Q: A glutamate on a helix of the PemK-like protein from Natronococcus meets both CDR1 and CDR2 of a designed nanobody. That protein is the target, and the nanobody is the binder.

Target: MNEPFPRGAVVVSGDLVGSRSKRPFVLISTEAHPFYGEEYTAIPLTTTSRSAAFELTETRFREGGLPRRSYALPWNIATLKHEGVSTHAGTLTQEATETLVEQAIGYLREDPP

Starting binder: QVQLVESGGGLVQAGGSLRLSCAASGYISSLLSMGWYRQAPGKERELVAGIFLSSGITYYADSVKGRFTISRDNAKNTVYLQMNSLKPEDTAVYYCAALDRHNLNYYYWGQGTQVTVSS

Predicted complex (target, then binder):
């Protein structure tokens, strides 16, 4: 039995639909996920700088990192299977992970009346 | 376009308490978070504590957990850092910082307030 990757882990993985193309993601789901340890909610990363993307500077990792400057896309939410993860490249700080989650929620939640 | 003004720093003996304030003004409606960083002479600036303004979730550096508390007033324009059980190692310039959801890669910074803890 494999231990779940920690929240904020930056991993290289395929997506839920079984694509053979692997790309980096940051894991944002908690133990409350109904398939915790088997699946994760995640945000994909890109190496293309975009105005709304969250830049993963060295200070935003608490361990590890990526070989190229990467950016998280908080408007883009994916599901990953644990068995599809090939690499655990690093882990973000709590501050960085929560910043991504807060921004993602802001794209999903309607303004209150 | 956001201004941050710190206050409350000073000299205090070890074991004492101090309360820092940071007032935000300007275009503040889209601020995502506010918090505190500190920098001691010859050291890198480091996170102390922060709060997300929508959810109220707080986070702390390990070195201050259980001793420092971040909070905000009901108007959500001002955050406070209550610093208890102060140690000489807490001596630093304390900076207020804010993050705007429209530019997650640029922090606004205050001018800093000195905290000195004597033994």
């Amino acid at each position: 039995m494999n231990e779940p990757f920690p929240r904020g882990a930056v991993v290289v993985s395929g997506d839920l639909v079984g694509s053979r193309s692997k790309r980096p993601f940051v894991l944002i789901s908690t133990e409350a996920h109904p398939f915790y340890g088997e699946e994760y909610t995640a945000i994909p990363l890109t190496t293309t700088s975009r105005s709304a993307a969250f830049e993963l500077t060295e200070t935003r990792f608490r361990e590890g990192g990526l070989p190229r400057r990467s950016y998280a896309l908080p408007w883009n939410i994916a599901t990953l299977k644990h068995e599809g993860v090939s690499t655990h490249a690093g882990t973000l700080t709590q501050e960085a992970t929560e910043t991504l989650v807060e921004q993602a929620i802001g794209y999903l939640r309607e303004d209150p009346p | 376009q956001v201004q941050l003004v710190e206050s409350g720093g000073g000299l205090v003996q070890a074991g004492g308490s101090l309360r820092l304030s940071c007032a935000a003004s300007g275009y503040i409606s889209s601020l995502l978070s506010m918090g505190w960083y500190r920098q001691a002479p010859g050291k890198e600036r480091e996170l102390v504590a922060g709060i997300f303004l929508s959810s109220g979730i707080t986070y702390y550096a390990d070195s201050v957990k259980g001793r420092f508390t971040i909070s905000r007033d009901n108007a959500k324009n001002t955050v406070y850092l209550q610093m208890n059980s102060l140690k000489p190692e807490d001596t630093a310039v304390y900076y207020c910082a804010a993050l705007d959801r429209h530019n997650l890669n640029y922090y606004y910074w205050g001018q800093g307030t000195q905290v000195t803890v004597s033994s």

How should I read the variants?

A: The structures and binding effects are all model predictions, not experimental findings. Each variant is compared with the working design, the best so far. Numbering runs sequentially along each chain and follows no antibody scheme.

Q: The binder's Leu32, in CDR1, rests against that glutamate, target Glu102. Does valine in place of Leu32 weaken or strengthen binding?

A: It weakens predicted binding greatly, and no reliable bound arrangement emerges. Valine may be too short to fill the space.

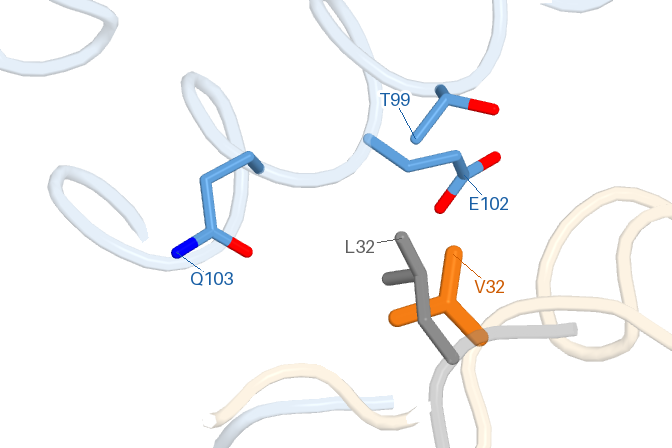
Valine (orange) in place of Leu32 (gray), with target Thr99, Glu102 and Gln103 (blue). The close-ups each come from a single predicted structure, whose polar contacts are dashed; the text counts only contacts that most of the models share.

Q: Take tryptophan in place of Phe52, tyrosine in place of Ser54 and arginine in place of Asn105. In CDR2, Phe52 covers target Glu98, Thr99 and Glu102, while Ser54 grazes Glu102 and Arg109. In CDR3, Asn105 hydrogen-bonds to target Arg60 and the backbone of Ala53 and Glu55. In which direction does binding go?

A: Steeply downward, in the prediction. Without a credible complex, no single change can be blamed.

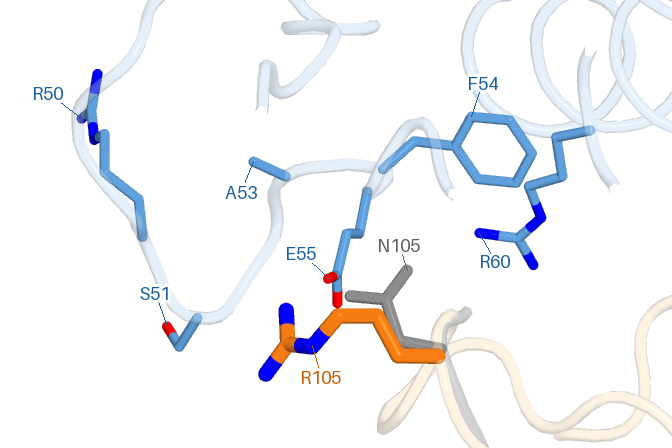
Arginine in place of Asn105, overlaid on the earlier design's pose, with target Ala53, Glu55 and Arg60.

Q: Arg101, in CDR3, hydrogen-bonds to target Gln103 through both backbone and side chain. Is glutamine in place of Arg101 deleterious?

A: Yes, severely, according to the model, which cannot settle on a placement. This acidic site may prefer a long, positive side chain.

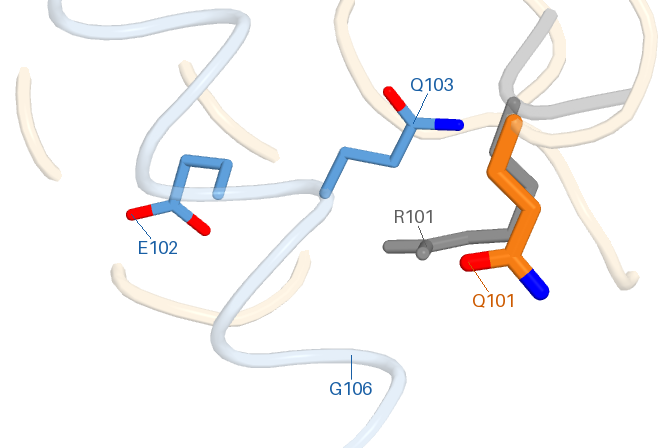
Glutamine in place of Arg101, with target Glu102, Gln103 and Gly106.

Q: I'm thinking about tyrosine in place of Phe52, the ring over target Glu98, Thr99 and Glu102. Worth it?

A: Probably not; binding is predicted to fall sharply, with no dependable docking. A hydroxyl may be hard to accommodate against the helix.

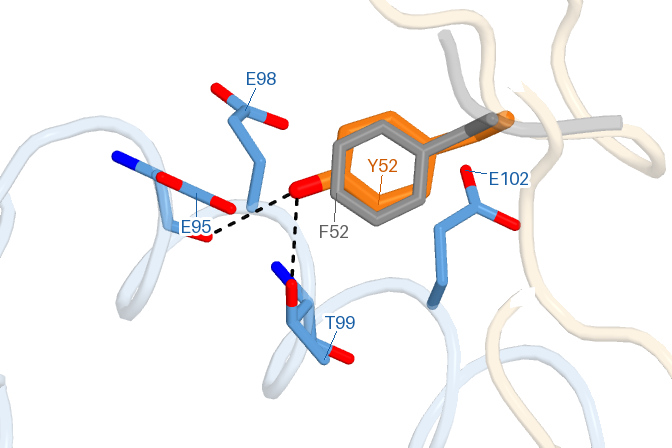
Tyrosine in place of Phe52, with target Glu95, Glu98, Thr99 and Glu102.

Q: Leu99, in CDR3, only brushes target Thr99. Does isoleucine in place of Leu99 cost us anything?

A: Yes, much predicted binding is lost, and the complex becomes uncertain. So faint a contact doesn't explain that.

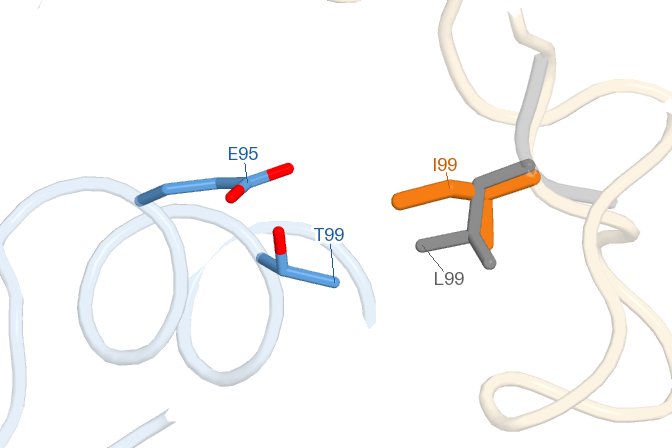
Isoleucine in place of Leu99, with target Glu95 and Thr99.

Q: With asparagine in place of Arg101, the partner of target Gln103, does the binder hold on any differently?

A: Yes, its predicted hold is far weaker, with no clear placement. Like glutamine, asparagine lacks arginine's reach and charge, which may be why. The starting binder remains the working design.

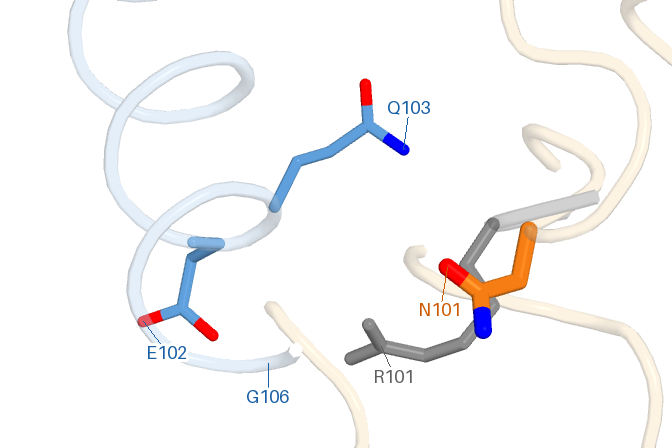
Asparagine in place of Arg101, with target Glu102, Gln103 and Gly106.

Q: In CDR2, consider phenylalanine in place of Leu53, tyrosine in place of Ser54 and methionine in place of Tyr59. Leu53 has no steady partner, Ser54 skims target Glu102 and Arg109, and Tyr59 leans on Glu95. Does this weaken or strengthen binding?

A: It strengthens predicted binding, and all three changes enter the working design. Tyr54 lies across target Glu102, Ile105, Gly106, Arg109 and the tail from Asp111 to Pro113, hydrogen-bonding to the Asp111 backbone. Phe53 meets target Pro113, and Met59 meets Gln94 and Glu95. The binder's backbone at positions 53 to 55 now bonds to Glu102. Leu32 also reaches target Gln103 and Pro113, though Arg101 loses its side-chain bond to Gln103. Covering the tail and enclosing Glu102 plausibly help, but no change is isolated.

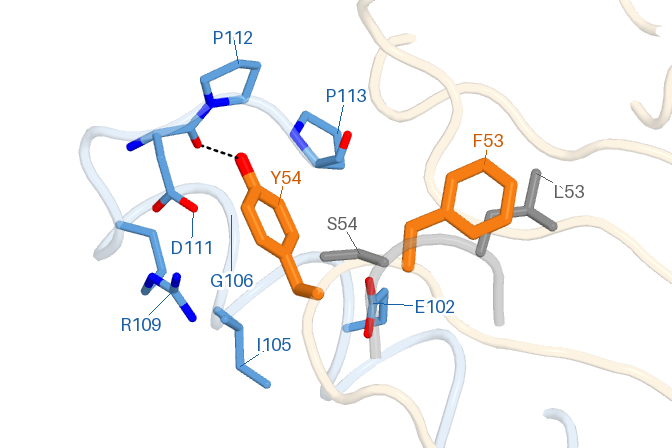
Tyrosine in place of Ser54 and phenylalanine in place of Leu53, with target Glu102, Ile105, Arg109, Asp111 and Pro113.

Q: Leu31, in CDR1, just reaches target Pro113. In which direction does isoleucine in place of Leu31 push binding?

A: Nowhere; the prediction stays about level. Isoleucine is equally peripheral, which probably explains it, although binder Arg72 gains a hydrogen bond to the Pro113 backbone. Leu31 stays.

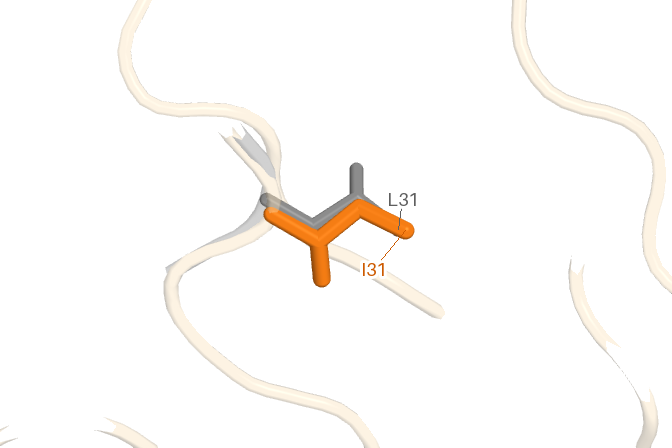
Isoleucine in place of Leu31, with no target residue close enough to draw.

Q: Next come valine in place of Leu32, lysine in place of Arg101 and arginine in place of the binder's Tyr107, in CDR3. Leu32 touches target Glu102, Gln103 and Pro113, Arg101 bonds to Gln103 and the Gly106 backbone, and Tyr107 hydrogen-bonds to Glu95. Is this variant deleterious?

A: Yes, it is predicted to be, and it is dropped. Lys101 keeps those bonds, Arg107 forms a salt bridge with target Glu95, and binder Arg72 bonds to the Pro113 backbone, but Val32 retains only Glu102. Lost packing is a likely cause, given how valine fares alone.

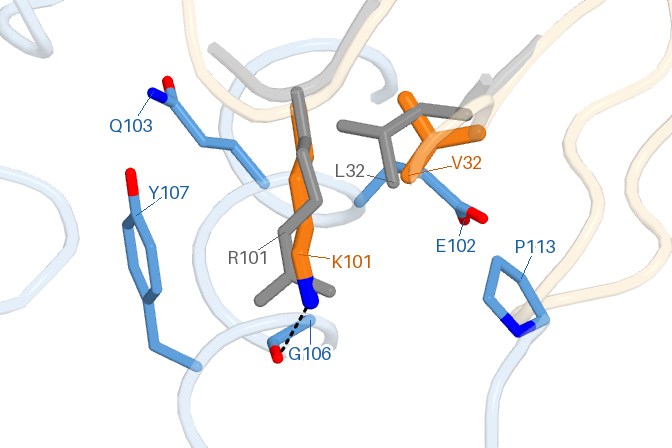
Lysine in place of Arg101 and valine in place of Leu32, with target Glu102, Gln103, Gly106 and Pro113.

Q: What about leucine in place of Phe52, asparagine in place of Tyr54 and tyrosine in place of Met59? Phe52 sits on the target helix, Tyr54 spans helix and tail, and Met59 touches Gln94 and Glu95. Worth it?

A: Probably not; a large fall is predicted, with no trustworthy complex. Removing both rings from positions 52 and 54 may strip away too much packing.

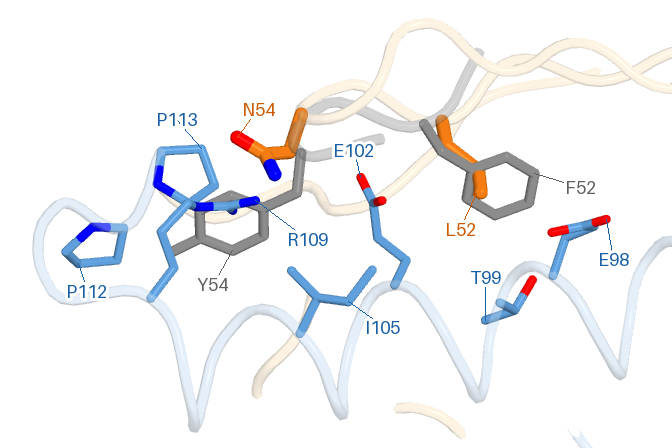
Asparagine in place of Tyr54 and leucine in place of Phe52, with target Glu98, Glu102, Ile105 and Pro113.

Q: Leu104, in CDR3, nestles against target Phe54 and Gln103, its backbone bonded to Arg60. Does isoleucine in place of Leu104 cost us anything?

A: No, it gains predicted binding and joins the working design. Ile104 keeps those contacts and adds target Thr99. Binder Arg101 now leans on target Tyr107, while Leu32 leaves Pro113. Branching nearer the backbone may fit this spot more snugly.

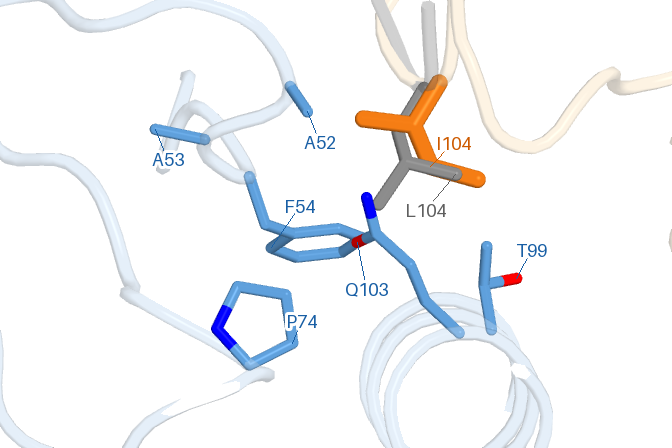
Isoleucine in place of Leu104, with target Phe54, Thr99 and Gln103.

Q: Suppose we put leucine in place of Ser29, tryptophan in place of Phe52 and methionine in place of Leu99. Ser29, in CDR1, grazes target Pro113, Phe52 covers the helix, and Leu99 grazes Thr99. Does the binder hold on differently?

A: Yes, it loses much of its modelled hold and finds no convincing position. Tryptophan may be too bulky, though it appears only alongside other changes.

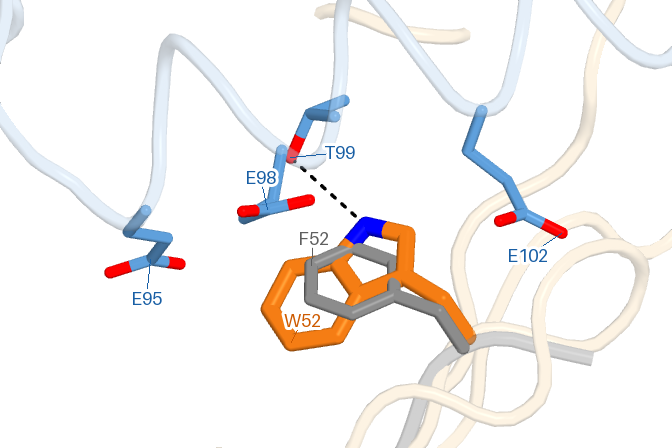
Tryptophan in place of Phe52, with target Glu95, Glu98, Thr99 and Glu102.

Q: Binder Tyr54 spans the helix and tail and bonds to the backbone of target Asp111. Does tryptophan in place of Tyr54 weaken or strengthen binding?

A: It weakens it, by prediction. Tryptophan touches the same residues but lacks that bond, suggesting that tyrosine's hydroxyl contributes.

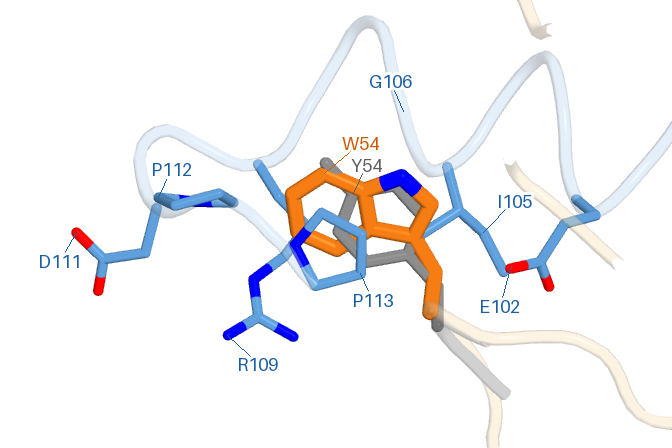
Tryptophan in place of Tyr54, with target Glu102, Ile105, Arg109 and Asp111.

Q: Now take phenylalanine in place of Tyr54, asparagine in place of Arg101 and valine in place of Ile104. Tyr54 reaches target Asp111, Arg101 rests on target Tyr107, and Ile104 meets target Phe54, Thr99 and Gln103. Which way does binding move?

A: Downward, in the model. Val104 keeps the same partners, but the new phenylalanine loses Asp111, and Asn101 scarcely reaches target Gln103 and Tyr107. Either loss could matter, as could valine's smaller size.

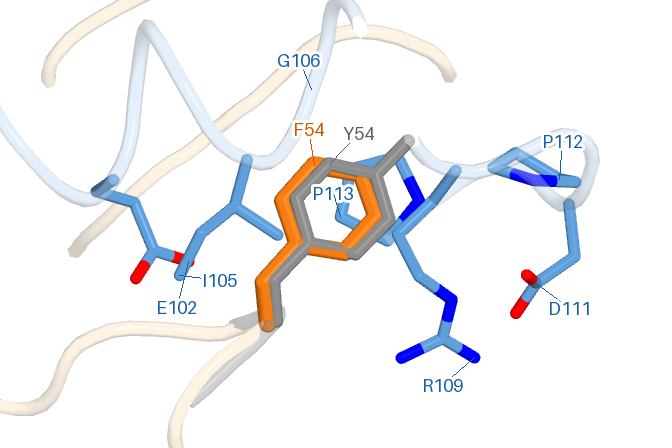
Phenylalanine in place of Tyr54, with target Glu102, Arg109, Asp111 and Pro113.

Q: Consider asparagine in place of Leu32, tyrosine in place of Phe52 and asparagine in place of binder Tyr107. The first two positions flank target Glu102, and the third bonds to Glu95. Is that deleterious?

A: Yes, predicted binding drops heavily, leaving no reliable structure. Extra polarity at the packing positions may be responsible, and Tyr52 is unfavorable even alone.

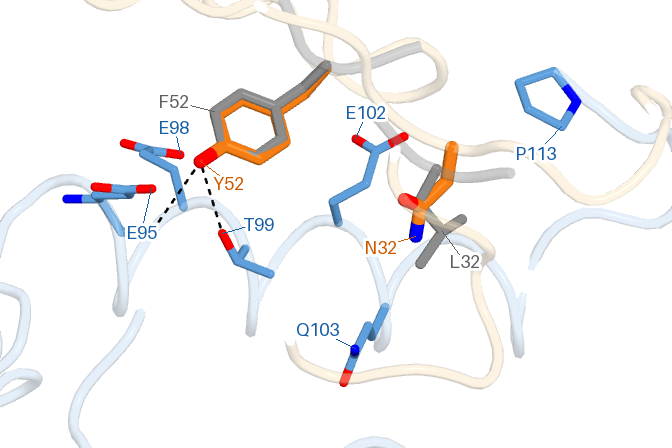
Tyrosine in place of Phe52 and asparagine in place of Leu32, with target Glu98, Thr99, Glu102 and Gln103.

Q: I'm weighing threonine in place of Ile28, lysine in place of Arg101 and arginine in place of binder Tyr107. Ile28, in CDR1, has no steady contact, Arg101 lies against the target's own Tyr107, and binder Tyr107 bonds to Glu95. Worth it?

A: Probably, yes. A gain is predicted, and all three are kept. Lys101 forms a salt bridge with target Asp111 and bonds to the Gly106 backbone, while its own backbone bonds to target Gln103 and Tyr107. Arg107 pairs with Glu95, and binder His102 gains packing and a hydrogen bond with target Tyr107. Thr28 has no steady partner, and Tyr54 gives up its packing on Asp111 and its bond to that backbone.

Charge pairing probably helps. The same lysine and arginine appear in the weaker variant with Val32, which points to valine as the problem there, although the designs differ elsewhere too.

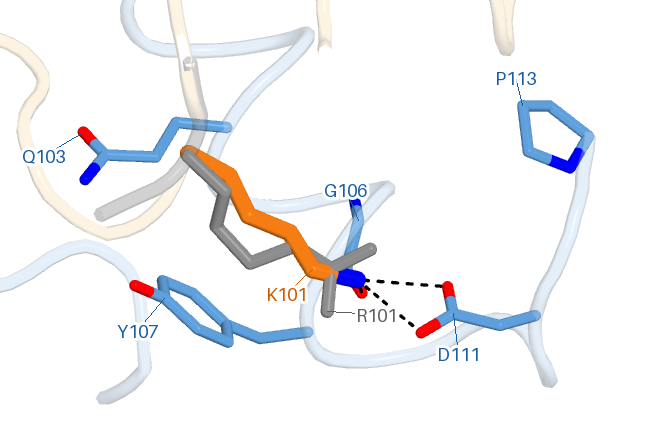
Lysine in place of Arg101, with target Gln103, Gly106, Tyr107 and Asp111.

Q: Take glycine in place of Ser29, tyrosine in place of Phe52 and threonine in place of Ile57. Ser29 brushes target Asp111, Phe52 covers Glu98, Thr99 and Glu102, and Ile57, in CDR2, skims Glu98. Does this cost us anything?

A: Yes, predicted binding falls, so the working design stands. Tyr52 keeps the packing and adds a hydrogen bond to target Thr99, while Gly29 and Thr57 make no steady contact. The new bond may not repay the cost of taking a hydroxyl out of water, though the other changes could contribute.

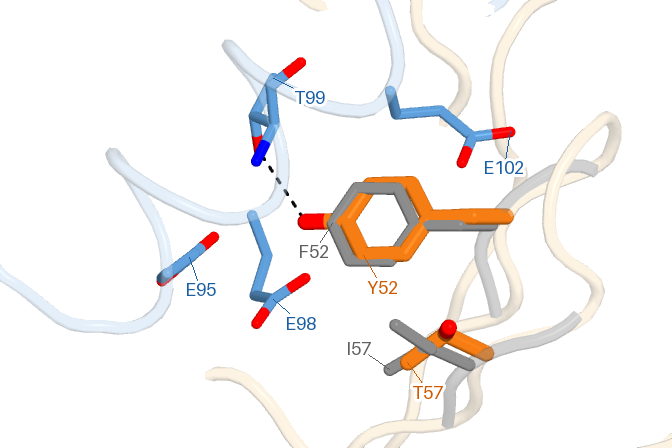
Tyrosine in place of Phe52 and threonine in place of Ile57, with target Glu98, Thr99 and Glu102.

Q: Which design comes out best overall?

A: The one carrying Thr28, Phe53, Tyr54, Met59, Lys101, Ile104 and Arg107. It is predicted to bind far better than the start, with a confidently modelled interface.

Its sequence: QVQLVESGGGLVQAGGSLRLSCAASGYTSSLLSMGWYRQAPGKERELVAGIFFYSGITMYADSVKGRFTISRDNAKNTVYLQMNSLKPEDTAVYYCAALDKHNINYRYWGQGTQVTVSS

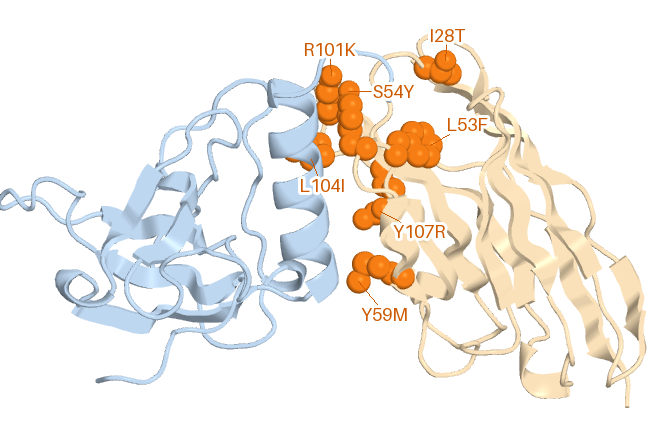
The whole final complex, with the target pale blue, the binder pale orange and side chains that differ from the start as orange spheres.

Q: So what does this target want from a binder?

A: The predictions favor nonpolar packing along its acidic helix, with positive charges toward either end. Binder Leu32 and Phe52 flank target Glu102, which takes hydrogen bonds from Ser55 and the CDR2 backbone. Phe53 and Tyr54 cover the tail, with tyrosine preferred at 54, where it still hydrogen-bonds to target Asp111 in the final model. Lys101 pairs with that aspartate, while Arg107, Met59 and framework Tyr37 surround target Glu95. Ile104 fits against target Phe54, and Asn105 bonds to the same loop.

They disfavor valine at binder position 32, tyrosine at 52, tryptophan at 54, isoleucine at 99 and neutral amides at 101. Every variant that replaces Phe52 is predicted to bind less well, though only tyrosine is assessed there alone.